User: The target is Down syndrome cell adhesion molecule-like, from Sophophora, possibly a single domain of it: MSYGEFVNVQCTISGGDLPVNITWTLNNKPFEDYLEILTTKRGKRINELTIEAVSAKHAGNYSCIAENRAGVANHTAELKVNG

The starting design is a 78-residue minibinder: SSERYYLYILIVFRVKRGNEYRYLASVEEVTSEGRRRASFDMTYNEDTGELDIELLEPEDDFDEDELEEIEEFLRSLV

Where do they meet?

Model: The binder's first strand pairs backbone to backbone with target N8, Q10, T12 and S14. Binder I9, I11 and F13 rest against a largely nonpolar patch that includes target V9, I13, W24, C64, A77 and L79, while the second and third strands approach target H75. Every structure and outcome here comes from computation, not from a binding measurement.

User: The starting design is the current lead. What does R37Q, in the binder's third strand, do?

Model: Predicted binding is unchanged, so the lead stays. Glutamine lies against target H75 as arginine does, suggesting that this contact needs no positive charge. The pose shifts, however, and binder Y8 loses its backbone bond to target S14.

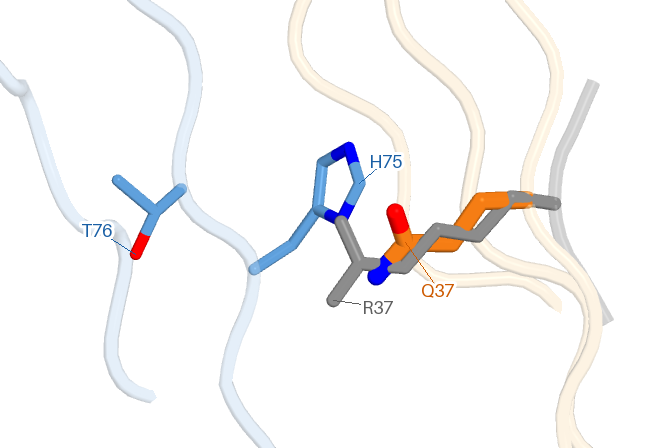
R37Q beside target H75 and T76, with the old side chain gray, the new one orange and target residues blue. Each close-up shows one of several predicted models, with close polar atoms joined by dashes; the text follows the consensus of the predictions, so the two can differ.

User: What about F73Y, in the binder's helix?

Model: Predicted affinity decreases, and the change is dropped. Phenylalanine rests on target S14, whereas the tyrosine variant has no reliable pose. The added hydroxyl may be hard to accommodate there.

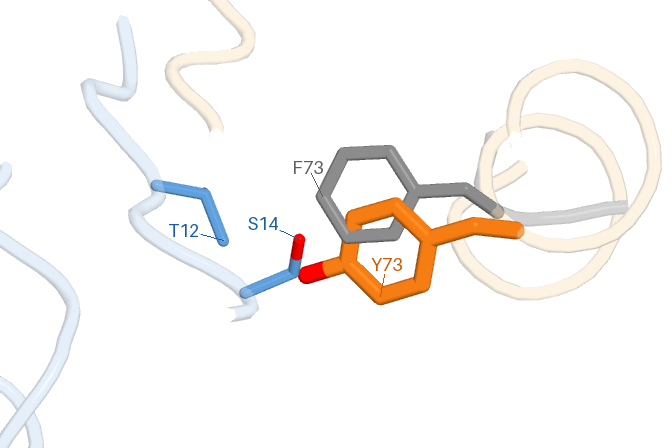
F73Y near target T12 and S14.

User: And V12I, F13W, R14H and R17W together?

Model: This is a poorer predicted binder, with no dependable placement. In the lead, binder V12 and R14 pair with target Q10 and N8, F13 sits among target M1, V9, A77 and L79, and R17 forms a salt bridge with target E5. Crowding at 13 or losing that charge could matter, but no change is tested alone.

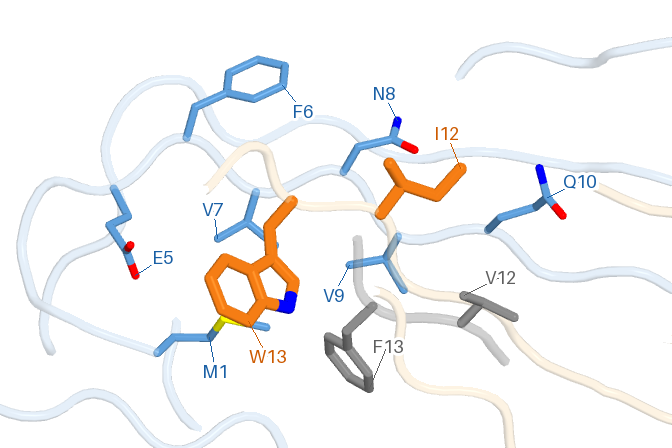
F13W and V12I, with the variant laid onto the earlier pose, near target M1, V9 and Q10.

User: The next round combines S1D, Y5P, Y8K and D41S. How does it fare?

Model: It scores level with the current lead and is not kept. Binder positions 1 and 41 make no lasting contact, and 5 only grazes the target. K8 retains tyrosine's bond to target S14, which fits a bond made by the backbone.

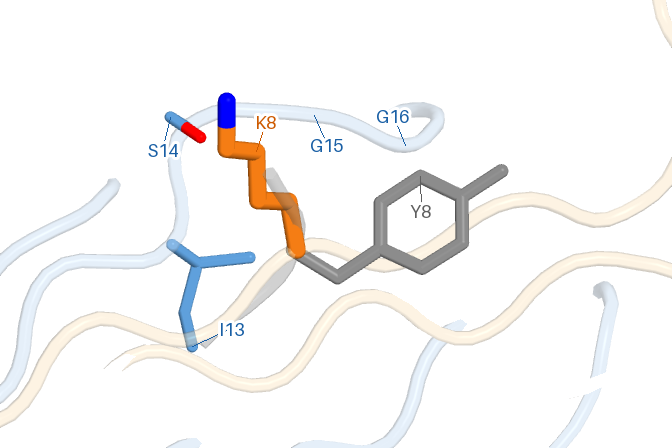
Y8K beside target I13, S14, G15 and G16.

User: What comes of Y5K, I11T, R17K and R35T?

Model: Predicted binding is reduced, and the pose becomes uncertain. The lead's I11 nestles against target W24, C64 and H75 through A77, so smaller, more polar threonine is a plausible culprit. But the R17 salt bridge and R35's hydrogen bond to target N74 are also at stake.

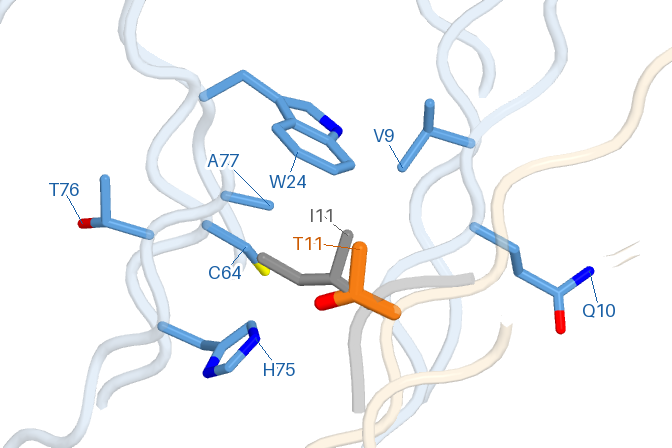
I11T among target V9, W24, C64, H75 and A77.

User: What does L10V do in the first strand?

Model: Predicted affinity increases greatly, making this the current lead. Valine keeps the backbone pairing with target T12 but gives up leucine's side-chain contact, while binder R14 gains packing on target N8. The contacts hardly explain so large a gain. Valine's branching favors strand geometry, which may steady the paired edge.

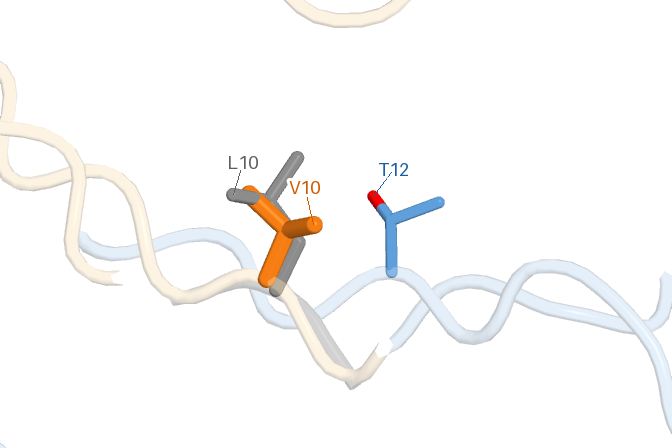
L10V opposite target T12.

User: How about K16I, further along that strand?

Model: It scores below the current lead. Both lysine and isoleucine pair with the backbone of target F6 and lie against that residue, so the contacts leave the drop unexplained. Evidently, a strand-favoring residue doesn't help everywhere.

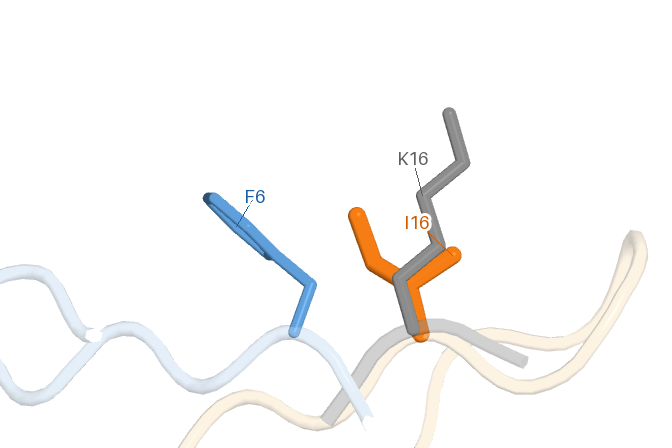
K16I beside target F6.

User: And S26V, in the second strand?

Model: Predicted binding is sharply reduced, with no trustworthy pose. Binder S26 sits against target H75 and hydrogen-bonds to it. Valine has no hydroxyl and takes more room, so this spot probably needs something small and polar.

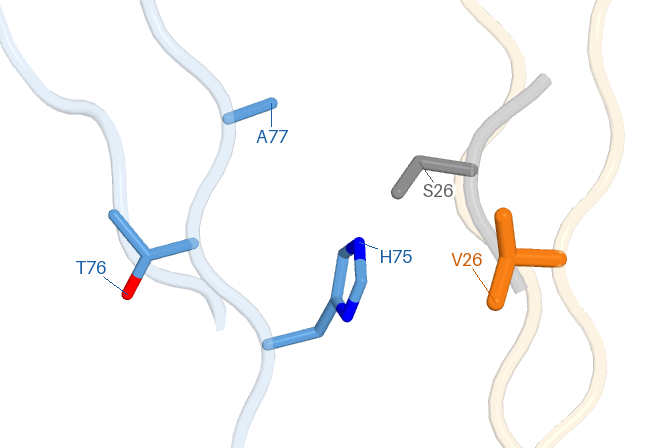
S26V near target H75, T76 and A77.

User: What happens with V15E?

Model: The variant is a far poorer predicted binder and cannot be placed with confidence. Binder V15 touches target M1 and E5. Glutamate would replace a nonpolar contact with a negative charge beside E5, a likely source of repulsion.

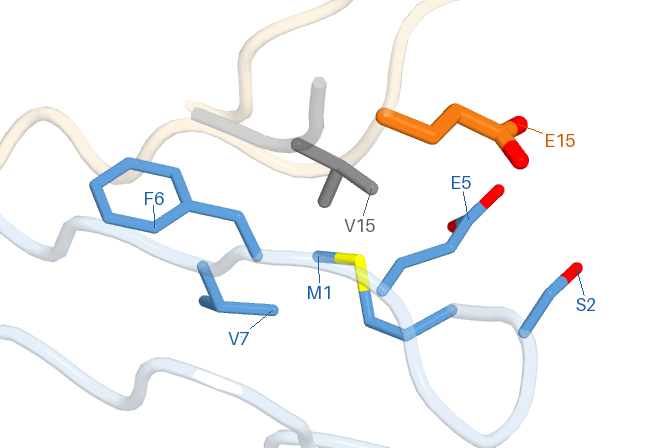
V15E, with the variant laid onto the earlier pose, near target M1, E5 and V7.

User: How does E28L, in the second strand, fare?

Model: Predicted binding is improved, and the change joins the current lead. Glutamate both hydrogen-bonds to target H75 and packs against it, while leucine keeps only the packing. Covering the histidine ring with a nonpolar side chain may be worth more than that bond.

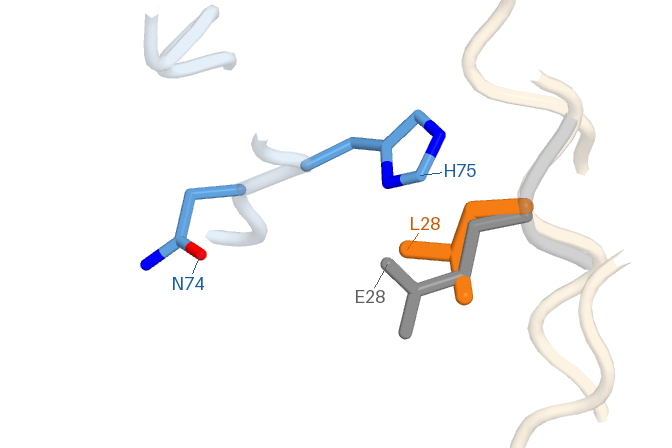
E28L beside target N74 and H75.

User: What about I11Y, F13Y, V15L and R17Y in one round?

Model: Predicted affinity decreases steeply. Binder Y11 hydrogen-bonds to the backbone of target A77 but lacks isoleucine's contacts with W24, C64 and H75. Y13 retains only target M1, L15 and Y17 make no lasting contact, and binder R14 unpairs from target N8. Together, the larger side chains at 11, 13 and 15 seem to pry the strand away.

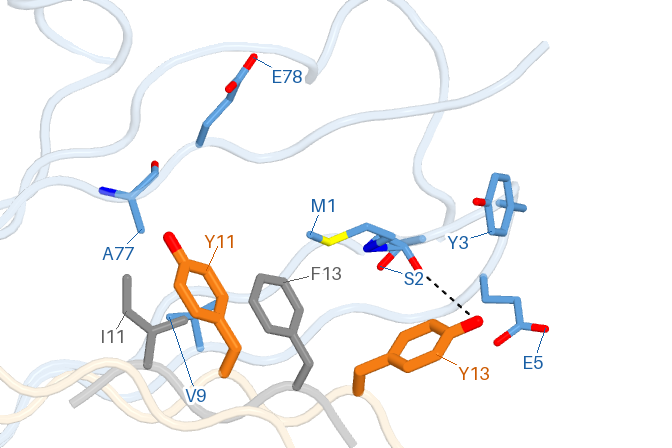
I11Y and F13Y, with the old binder laid onto the new pose, near target M1, V9 and A77.

User: And I9L, I11H, V27G and R35V?

Model: The combination scores far below the current lead, and its pose is unresolved. Binder I9 and I11 normally cover target I13, W24, C64 and H75. Leucine alters that fit, histidine adds polarity, glycine may loosen the second strand, and V35 gives up the arginine that bonds to target N74. Their separate effects are unknown.

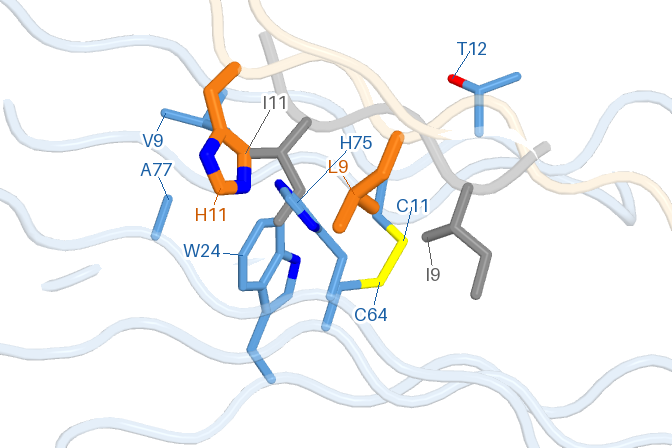
I9L and I11H near target W24, C64, H75 and A77.

User: What do Y5P, S39R and F73L do?

Model: They give a better predicted binder, which becomes the current lead. Binder L73 rests on target S14 as phenylalanine does, and positions 5 and 39 have no lasting contact before or after. Binder Y6 gains a backbone bond to target G16, perhaps because the neighboring proline shapes the loop. Y5P also appears in an earlier neutral combination, though, and no single change can take the credit.

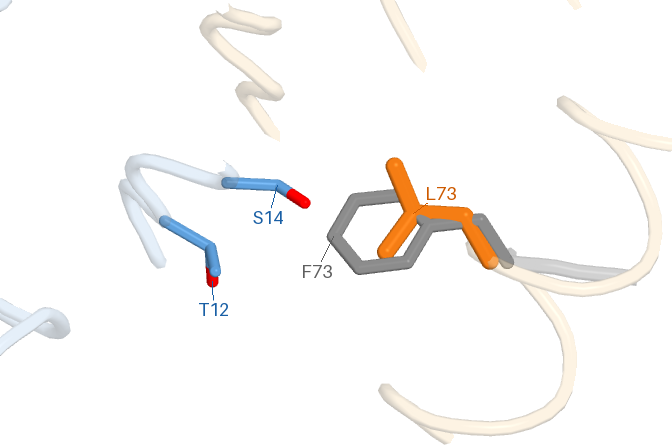
F73L near target T12 and S14.

User: Next come Y6L, L7E, I9V and V12A. What is the result?

Model: Predicted affinity increases, and all four are carried forward. Binder L6 trades the bond to target G16 for packing on V20, A66 and N68, and E7 adds a backbone bond to target S14. V9 still touches target I13, C64 and H75, and A12 stays paired with target Q10. Binder E3 and R4 now reach target R69 and D17. The gain plausibly comes from this broader grip on the target's loops.

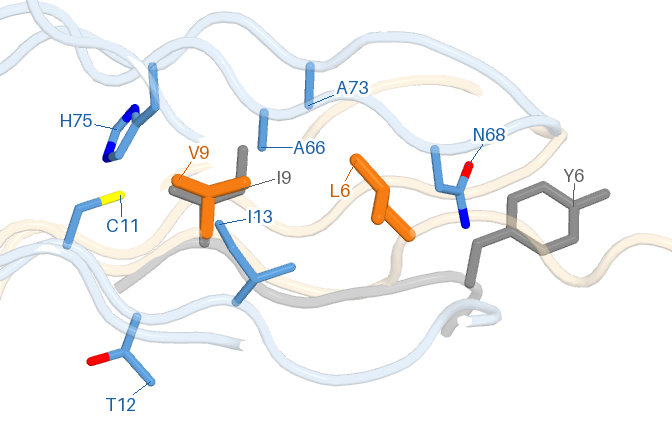
I9V and Y6L near target I13, A66, N68 and H75.

User: How about F13Y, R17F, V27T and L28R?

Model: Predicted binding is greatly reduced. Binder Y13 hydrogen-bonds to the backbone of target E78 and L79 but loses contact with M1, Y62 and A77. F17 gives up the salt bridge to target E5, T27 still only brushes target H75, and R28 adds bonds to target N74. The new hydrogen bonds apparently fail to offset the lost packing and charge pairing.

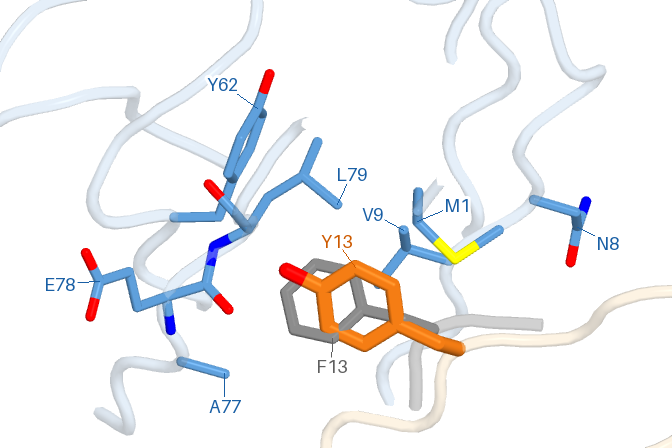
F13Y among target M1, V9, Y62, A77, E78 and L79.

User: What does E20V do in the second strand?

Model: Predicted affinity holds steady, and the lead stays. Neither glutamate nor valine at binder position 20 makes lasting contact with the target, which fits the lack of effect.

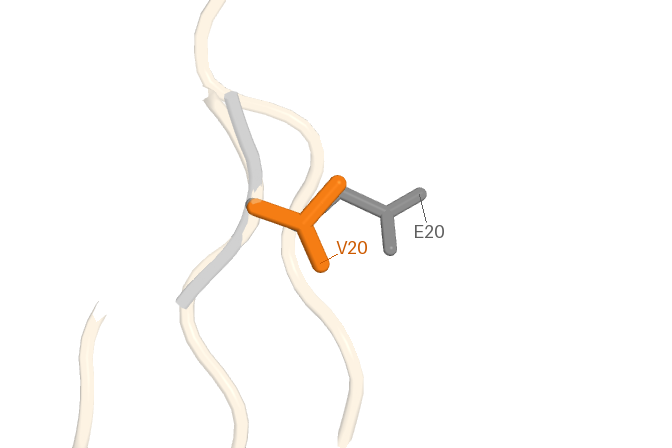
E20V, with no target residue close enough to be drawn.

User: And E3P, in the binder's opening loop?

Model: Predicted binding is unchanged, so E3 remains. Proline gives up the salt bridge to target R69 but lies against both R69 and A70. Either that packing compensates or the bridge contributes little.

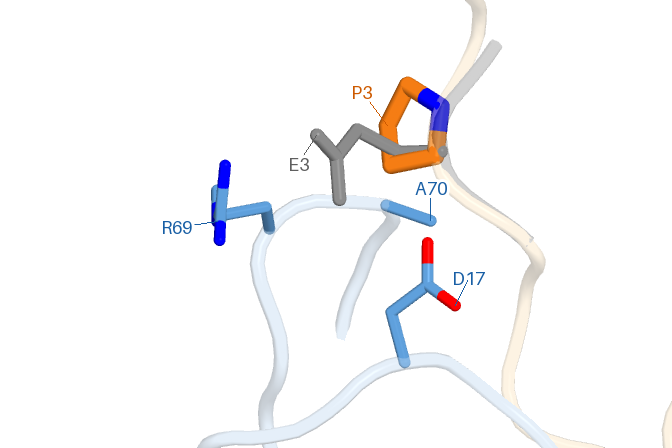
E3P near target D17, R69 and A70.

User: What about V10Q, R35T and L73S?

Model: This variant scores below the current lead. Binder Q10 keeps the backbone pairing with target T12, but T35 loses arginine's bond to the backbone of target V72. S73 only skims target S14, and binder L77 leaves target T12. Looser helix packing or a less stable strand could each contribute.

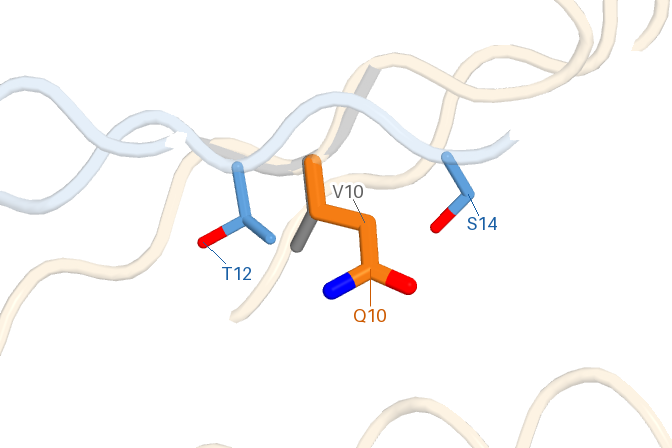
V10Q near target T12 and S14.

User: Which design comes out best overall?

Model: The one carrying L10V, E28L, Y5P, S39R, F73L, Y6L, L7E, I9V and V12A. It is a far better predicted binder than the start, with a confidently modelled interface: SSERPLEYVVIAFRVKRGNEYRYLASVLEVTSEGRRRARFDMTYNEDTGELDIELLEPEDDFDEDELEEIEELLRSLV

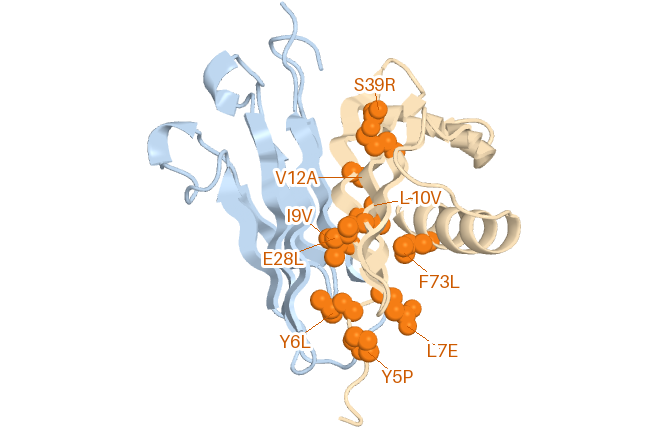
The whole final complex, with the target pale blue, the binder pale orange and side chains that differ from the start as orange spheres.

User: So what does this target want from a binder?

Model: The predictions favor a strand paired along target N8 to S14, with valine rather than leucine at binder position 10. Nonpolar side chains at binder 9, 11, 13 and 15 carry the packing: valine or isoleucine, then isoleucine, phenylalanine and valine. Around target H75, they favor a small hydrogen-bonding serine at binder 26 and leucine at 28.

With less certainty, since these are only tested in combinations, they favor binder L6 against target V20 and A66, R17 opposite target E5, R35 within reach of the target backbone, and L73 over target S14.

They disfavor binder glutamate at 15, valine at 26, isoleucine at 16 and tyrosine at 73. Every combination that makes 11 or 13 larger or more polar also lowers predicted binding, so avoid trading that close nonpolar fit for extra hydrogen bonds.